# Designing a minibinder against a helix-turn-helix domain protein

A phenylalanine on a β-strand offered its aromatic ring at the binding site of our target, a helix-turn-helix domain protein from Alphaproteobacteria. Around it lay small and aliphatic side chains, interspersed with acidic ones.

Target sequence: MPKNARLTGIKALRCYRVEEAAEVSGVSPRTIRNWIADGLPVLDGERPMLIRGDDLQDYIKGTRASRKVSVALGEFYCLACRKARKPAGGFADCTIKDGRAMLTALCEVCEIVVHKPVSVGRIREIARLLDLTTTPHPLPDAPARKEA

Starting minibinder, 94 residues: QDSHFSPSIKVQARYLLRRIRELLEERADSPEAREVLRLGRRLWGSSSPVRAFRRVYRIARRNPEVGPPVTRELERLRRSRPLRRFFREVLRGQ

This is the structural model for those sequences.
Amino acid sequence: MPKNARLTGIKALRCYRVEEAAEVSGVSPRTIRNWIADGLPVLDGERPMLIRGDDLQDYIKGTRASRKVSVALGEFYCLACRKARKPAGGFADCTIKDGRAMLTALCEVCEIVVHKPVSVGRIREIARLLDLTTTPHPLPDAPARKEA
Amino acid sequence: QDSHFSPSIKVQARYLLRRIRELLEERADSPEAREVLRLGRRLWGSSSPVRAFRRVYRIARRNPEVGPPVTRELERLRRSRPLRRFFREVLRGQ
Repeated sequence: MPKNARLTGIKALRCYRVEEAAEVSGVSPRTIRNWIADGLPVLDGERPMLIRGDDLQDYIKGTRASRKVSVALGEFYCLACRKARKPAGGFADCTIKDGRAMLTALCEVCEIVVHKPVSVGRIREIARLLDLTTTPHPLPDAPARKEA
Repeated sequence: QDSHFSPSIKVQARYLLRRIRELLEERADSPEAREVLRLGRRLWGSSSPVRAFRRVYRIARRNPEVGPPVTRELERLRRSRPLRRFFREVLRGQ
């Protein structure tokens, strides 16, 4: 998450195209597309993709608040609870792209989707705490999912 | 198969698969529940969780013993705010 994402200027009831959301929040369009992939809501059925300003504001506020809360290795910051929470069912998806990993899970209390970036080198430790499914399989032989 | 779905949709599919599996396991005394568990054996841990969810849900719904409780739970979850988008995107053609 870019540290410099701005809230000033985002109008809560305005709808933004990806490029407009990037400009008003001070990030790249690629950053906006990454946020959409990571759970920033978009309006259904709209072409081009439209983002409500309040959803954009909430996304940015939540990521700022998450930086102030201590989150254990197997936990996630829940935007709705505004606290560290365990993942529902004890599992998470791990998406690896360009040498970076992102965990995605549901809050065990309120079931909203939660995300956490992690280093690829810590995935093994996290797999001891959570049931992980890694996607895409980064090598022809995916990390073993079988029990030892 | 699931490459065009967001990570959020995929993790929701895995969650729902686990919930269906749990409901079936609670009813493991039933031969019908055991049959659905067996038919879904390759789907519970699928690397394509949205496709797996669609298949498992279809199999479970048609089973007269487990279909009603599975449908009831998924309808409850469909009305929840966190999962409304999932059901709209994944079951749109239903």

The structures were predicted, and every verdict on binding was computed from them rather than measured.

The starting binder laid its first helix across the target's strands, while binder Pro82 and Arg88 made contacts from later in the chain. Each candidate added one substitution to the current lead, the best design up to that point, and was compared with it.

## 1. Candidate p.Tyr15Asp

Predicted binding with p.Tyr15Asp worsened. Tyr15, on the binder's first helix, had rested against target Ala88, Phe91, Leu106 and Glu111, hydrogen-bonding to the last. The variant could not be placed reliably. Aspartate probably covered too little of this largely nonpolar patch and brought a negative charge toward Glu111.

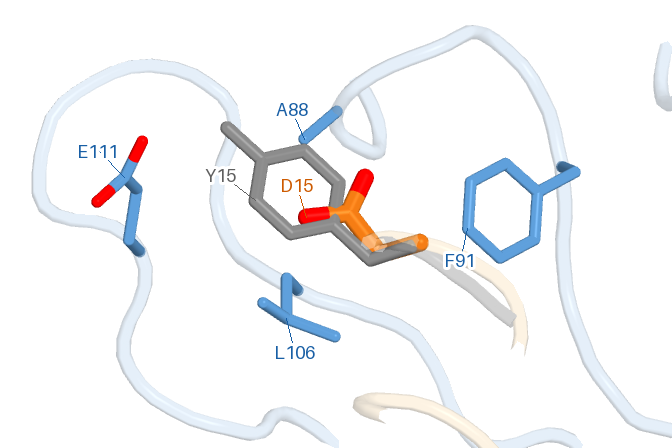
The p.Tyr15Asp variant overlaid on the earlier pose by target Ala88, Phe91, Leu106 and Glu111, with the old side chain gray, the new one orange and target residues blue. Dashes in these pictures mark polar contacts in a single prediction; the text counts only contacts that most of the models share.

## 2. Candidate p.Glu22Asp

Through p.Glu22Asp the binder's predicted affinity rose. Neither acid, further along the first helix, touched the target consistently, and binder Gln12 lost its contact with target Leu106. The contacts did not explain the gain. This candidate became the current lead.

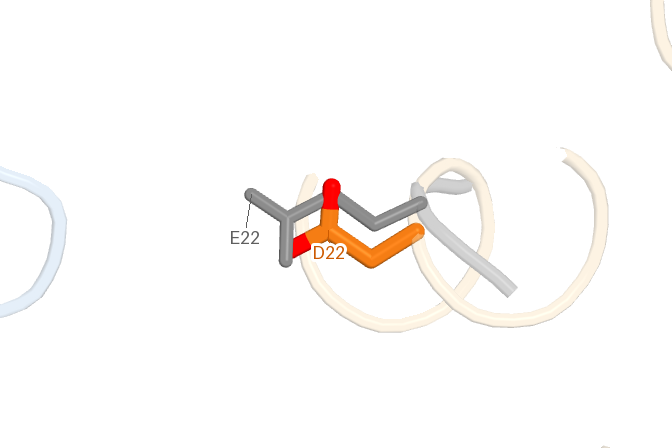
The p.Glu22Asp substitution, with no target residue near enough to draw.

## 3. Candidate p.Tyr15Arg

When introduced into the lead, p.Tyr15Arg severely impaired predicted binding. No dependable arrangement replaced the tyrosine's packing and hydrogen bond, although arginine could in principle have paired with target Glu111. Since both charges fared poorly here, the likelier requirement was an uncharged ring lying against target Phe91 and Leu106.

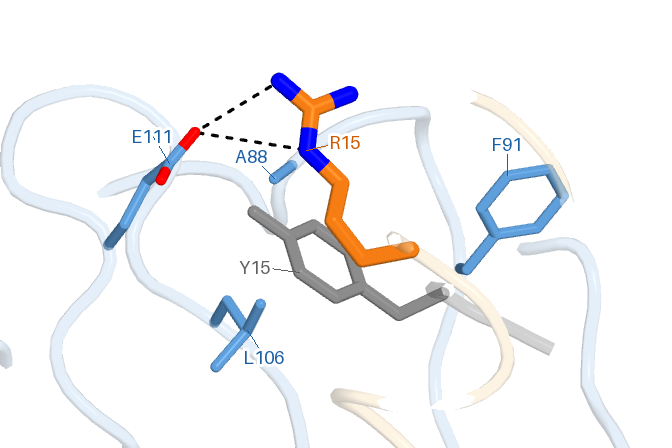
The p.Tyr15Arg substitution beside target Ala88, Phe91, Leu106 and Glu111.

## 4. Candidate p.Arg14Met

Against the current lead, the p.Arg14Met variant was predicted to bind far more weakly. Arg14, on the first helix, had lain against target Phe91 and Thr133 and formed a salt bridge with Asp93. With methionine, the model found no convincing complex. A long, flexible side chain was apparently insufficient without the positive charge.

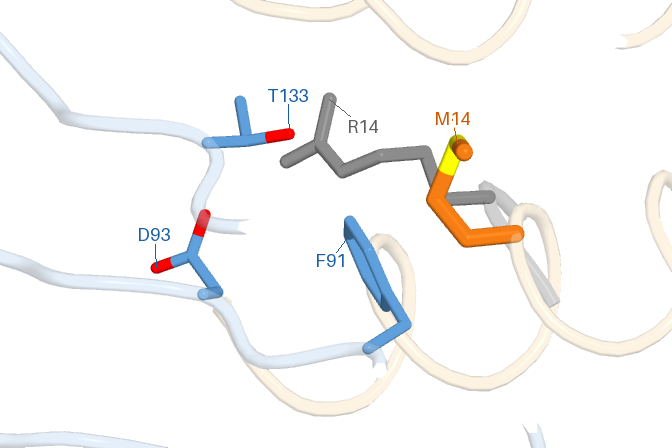
The p.Arg14Met substitution beside target Phe91, Asp93 and Thr133.

## 5. Candidate p.Pro7Leu

With p.Pro7Leu, modelled binding declined. Pro7, near the start of the first helix, had only grazed target Asp93 and Thr104. Leucine settled against Thr104, but binder Ser8 lost its hydrogen bond to target His115, and binder Arg14 lost contact with Thr133. Better local packing may have come at the neighbours' expense.

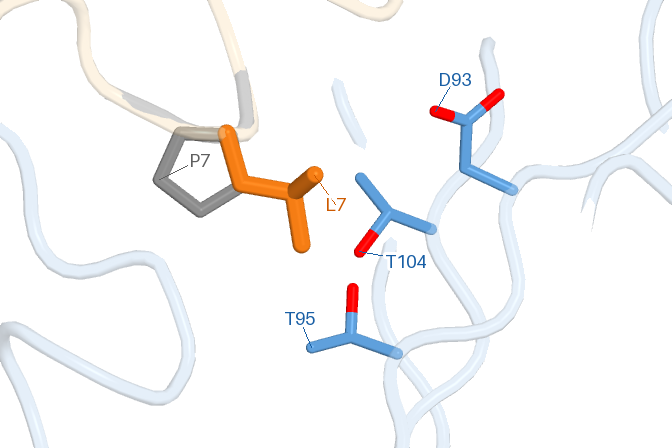
The p.Pro7Leu substitution by target Asp93, Thr95 and Thr104, with the old binder overlaid on the new pose.

## 6. Candidate p.Val11Tyr

The binder was next modified by p.Val11Tyr, and its computed affinity fell sharply. Val11 had pointed from the first helix onto the target's strands, meeting Asp93, Thr104, Ala105 and Leu106. The variant's position on the target was uncertain. Tyrosine was probably too large for a space that valine already fitted.

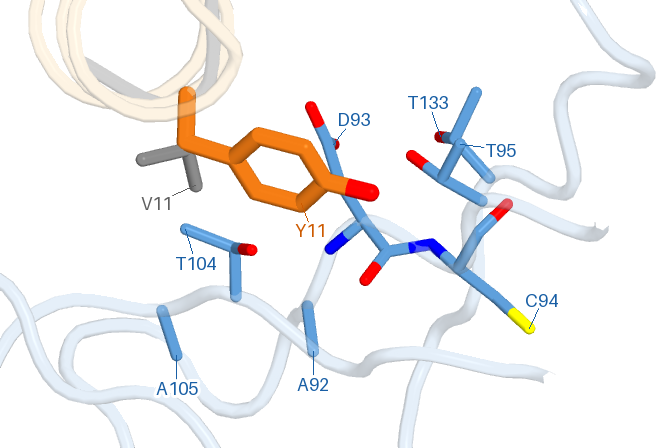
The p.Val11Tyr variant overlaid on the earlier pose, among target residues including Asp93, Thr104 and Ala105.

## 7. Candidate p.Asn63Leu

Introducing p.Asn63Leu improved predicted binding. This loop position made no lasting contact with the target as either residue. The binder moved on the target, and its Ser8 gave up the hydrogen bond to target His115. An indirect effect on the binder's shape was possible, but the contacts gave no clear reason. The candidate took the lead, retaining Asp22.

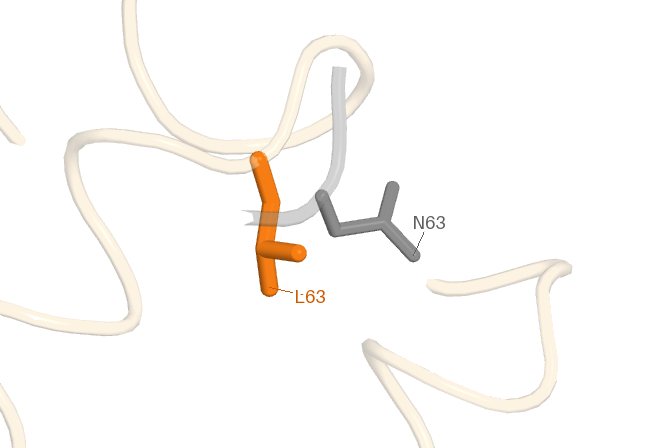
The p.Asn63Leu substitution, with no target residue within drawing range.

## 8. Candidate p.Ser6Asp

Compared with the new lead, p.Ser6Asp was expected to bind more weakly. Ser6 sat in the loop just before the first helix, and neither it nor the aspartate held a steady contact with the target. The interface offered no direct explanation.

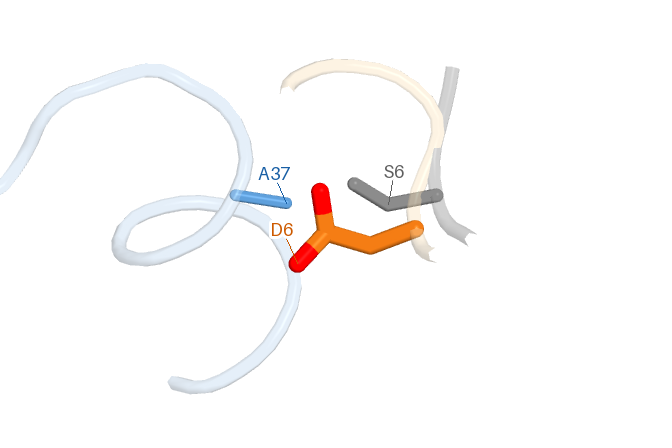
The p.Ser6Asp substitution near target Ala37.

## 9. Candidate p.Ser6Val

Predicted binding with p.Ser6Val worsened greatly. Although the serine had no stable partner on the target, the variant could not be positioned with confidence. Serine often caps the start of a helix, as aspartate can and valine cannot. A structural role might thus account for the larger loss with valine, though that remained an inference.

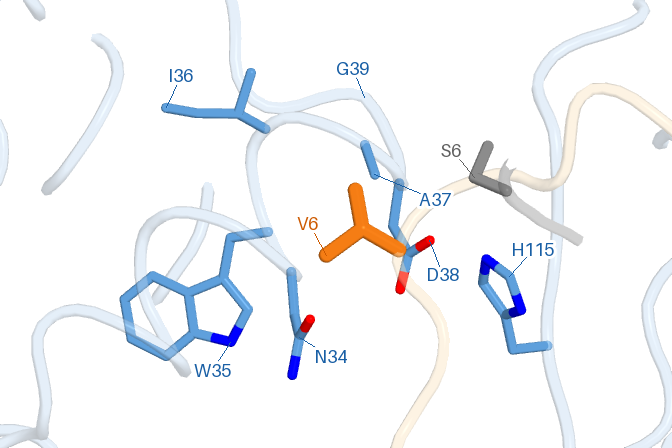
The p.Ser6Val variant overlaid on the earlier pose, near target Asn34 through Gly39 and His115.

## 10. Candidate p.Gln12Met

Through p.Gln12Met, modelled affinity dropped steeply. Gln12, on the first helix, had leaned on target Val113, and no trustworthy complex emerged without it. Methionine would seem a reasonable partner for valine, so that contact did not explain the loss. The polar amide may have suited the edge of the interface better.

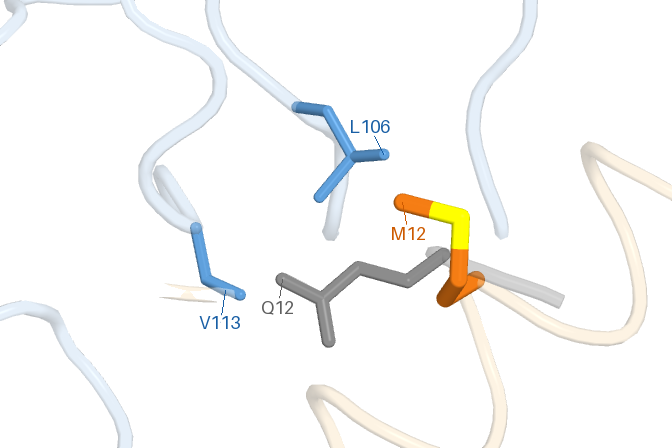
The p.Gln12Met substitution beside target Leu106 and Val113.

## 11. Candidate p.Arg18Glu

Placed in the lead, p.Arg18Glu strongly impaired predicted binding. Arg18, one helical turn beyond Arg14, had touched target Phe91 and formed a salt bridge with Asp131. The variant had no reliable placement. Reversing the charge presumably turned attraction into repulsion, while the shorter side chain offered less surface to the ring.

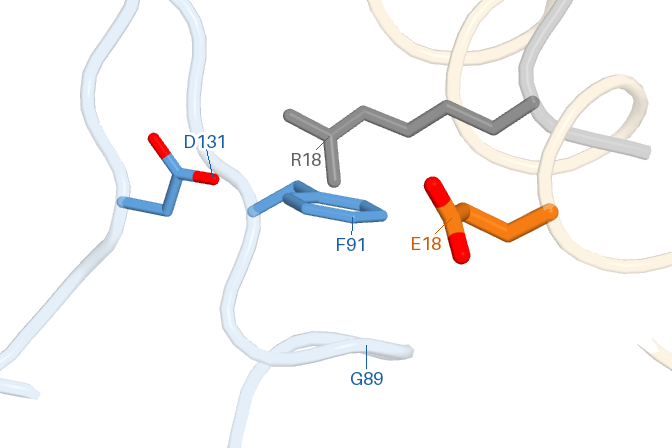
The p.Arg18Glu substitution beside target Gly89, Phe91 and Asp131.

## 12. Candidate p.Val11Lys

Set against the current lead, p.Val11Lys was predicted to bind much more weakly. In this lead, Val11 nestled among target Phe91, Asp93, Thr104, Ala105, Leu106 and Val113. Lysine yielded no credible complex despite the nearby aspartate. Its length and the cost of burying its charge probably outweighed any attraction.

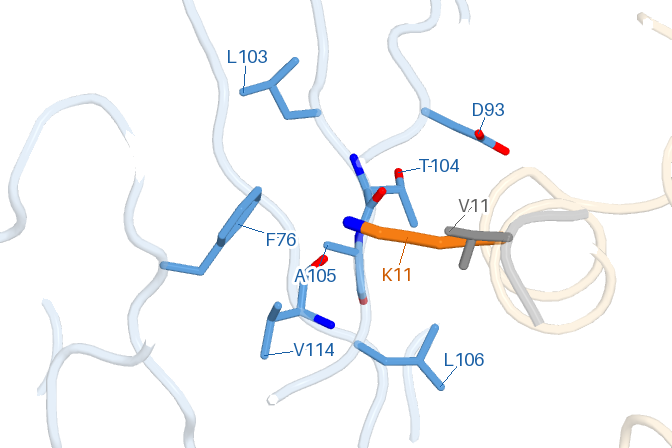
The p.Val11Lys variant overlaid on the earlier pose, among target residues including Asp93, Thr104, Ala105 and Leu106.

## 13. Candidate p.Val11Ala

With p.Val11Ala, computed binding deteriorated badly. Valine's contacts across the strands again gave way to an uncertain arrangement. Alanine could hardly have crowded the site, and more likely left it underfilled. Taken with tyrosine and lysine, this suggested a need for a nonpolar side chain of about valine's size.

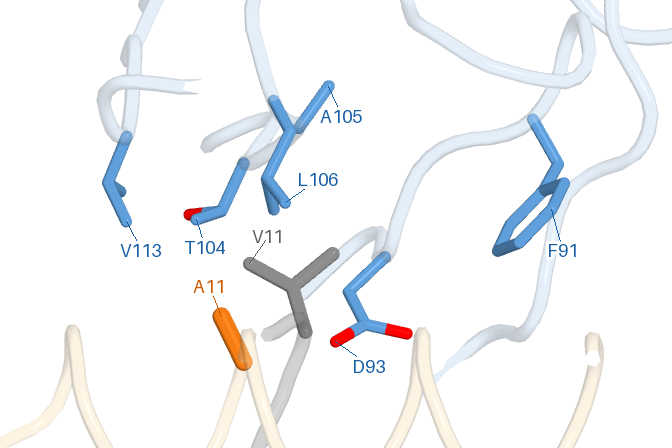
The p.Val11Ala substitution among target Phe91, Asp93, Thr104, Ala105, Leu106 and Val113.

## 14. Candidate p.Arg14Pro

The binder was altered by p.Arg14Pro, and its predicted affinity fell a long way. The model could not settle on a binding mode. Like methionine, proline lacked the charge to pair with target Asp93. It also had little reach toward Phe91 and Thr133, and may have distorted the helix, since its backbone nitrogen cannot donate a hydrogen bond.

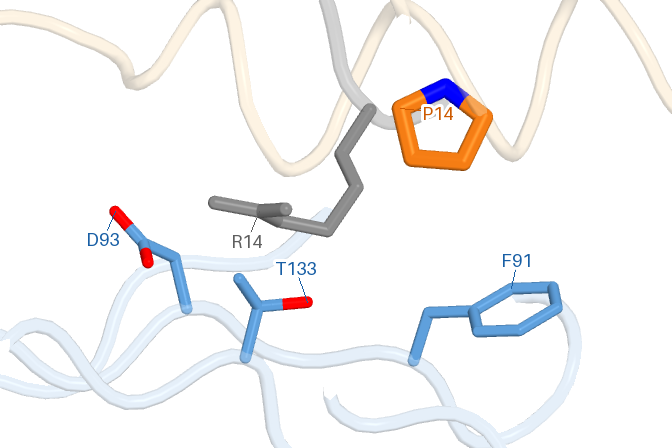
The p.Arg14Pro substitution beside target Phe91, Asp93 and Thr133.

## 15. Candidate p.Leu83Phe

Introducing p.Leu83Phe greatly improved predicted binding. Leu83, in the loop before the fifth helix, had made no consistent target contact, whereas phenylalanine reached target Leu106. The binder repositioned, and Arg76 on its fourth helix gained a salt bridge with target Glu111. Binder Glu73 also came near Glu111, a potentially repulsive pairing.

The ring probably extended the nonpolar interface, with the new salt bridge adding support. This candidate became the current lead, keeping Asp22 and Leu63.

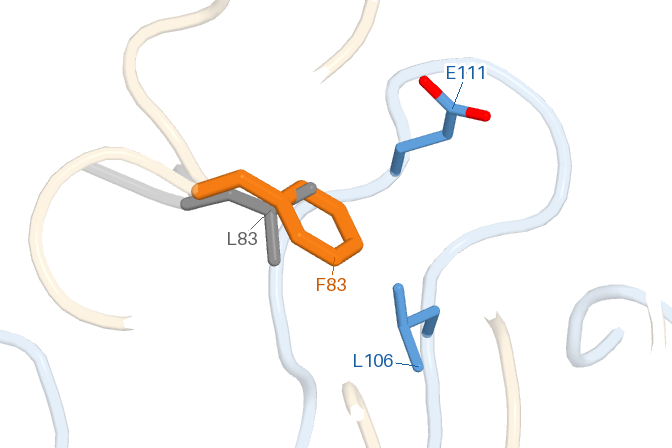
The p.Leu83Phe substitution beside target Leu106 and Glu111.

## 16. Candidate p.Gln1Asn

The p.Gln1Asn variant and the current lead were predicted to bind about equally. Neither amide at the binder's amino terminus engaged the target steadily, so shortening the side chain plausibly mattered little. The lead kept Gln1.

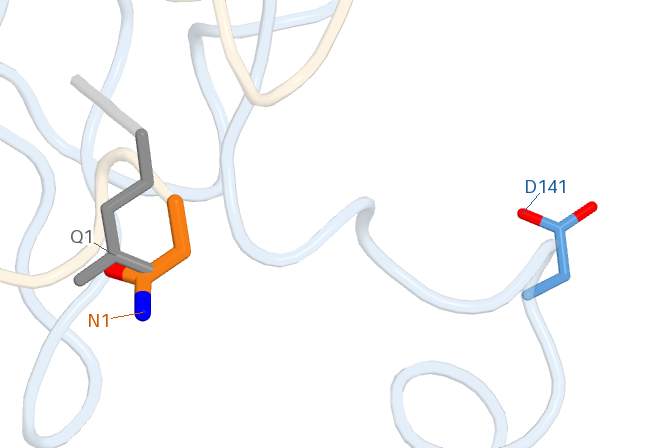
The p.Gln1Asn substitution near target Asp141.

## 17. Candidate p.Phe83Tyr

Predicted binding with p.Phe83Tyr worsened considerably. Where phenylalanine had met target Leu106, tyrosine instead lay against Glu111 and hydrogen-bonded to it. Binder Tyr15 lost both its packing and its hydrogen bond with that glutamate. Binder Val11 gained contact with target Phe91, and binder Glu73 moved away from Glu111, but these changes did not compensate. The added hydroxyl seemingly competed with Tyr15 for its partner while drawing the ring off Leu106.

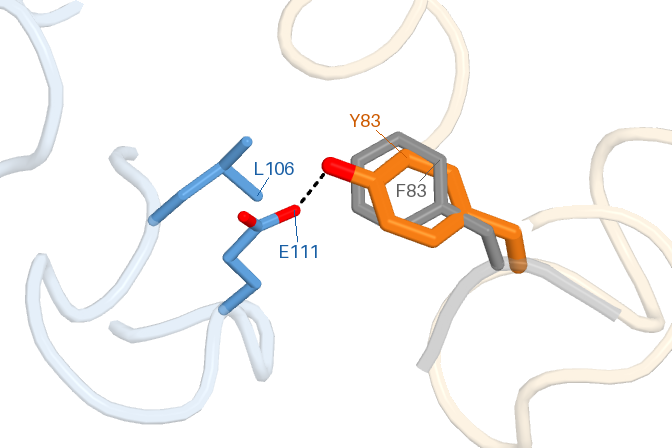
The p.Phe83Tyr substitution beside target Leu106 and Glu111.

## What the predictions favored

The best design was candidate 15, carrying p.Glu22Asp/p.Asn63Leu/p.Leu83Phe. It was predicted to bind far better than the starting binder, with a confidently modelled interface.

Final sequence: QDSHFSPSIKVQARYLLRRIRDLLEERADSPEAREVLRLGRRLWGSSSPVRAFRRVYRIARRLPEVGPPVTRELERLRRSRPFRRFFREVLRGQ

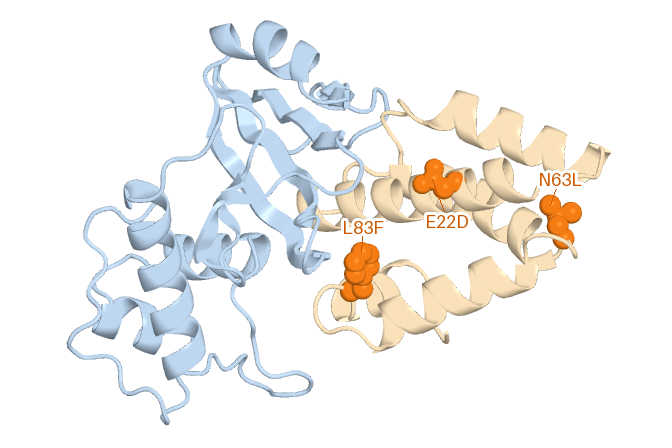
The whole final complex, with the target pale blue, the binder pale orange and the side chains that differ from the start as orange spheres.

In this complex, binder Arg18 hydrogen-bonded to the backbone of target Gly89, while binder Trp44 touched Phe91 and hydrogen-bonded to Asp131. Binder Arg84 and Arg88 formed salt bridges with target Asp44, and binder Arg85 hydrogen-bonded to the backbone of Ile36. Trp44 and these fifth-helix arginines were never varied, so their importance was untested.

The predictions favored a close nonpolar fit around target Phe91 and Leu106, bordered by positive charges facing the target's acids. On the binder's first helix, that meant a compact valine at 11, an arginine at 14 for target Asp93, a tyrosine at 15 bonded to Glu111, and an arginine at 18 beside Phe91. Phenylalanine at 83 added contact with Leu106. The models also preferred Ser6, Pro7, Gln12, Asp22 and Leu63, for less certain reasons.

They disfavored a bulky, charged or undersized residue at 11, a charge at 15, loss of the positive charge at 14 or its reversal at 18, and a hydroxyl on the ring at 83.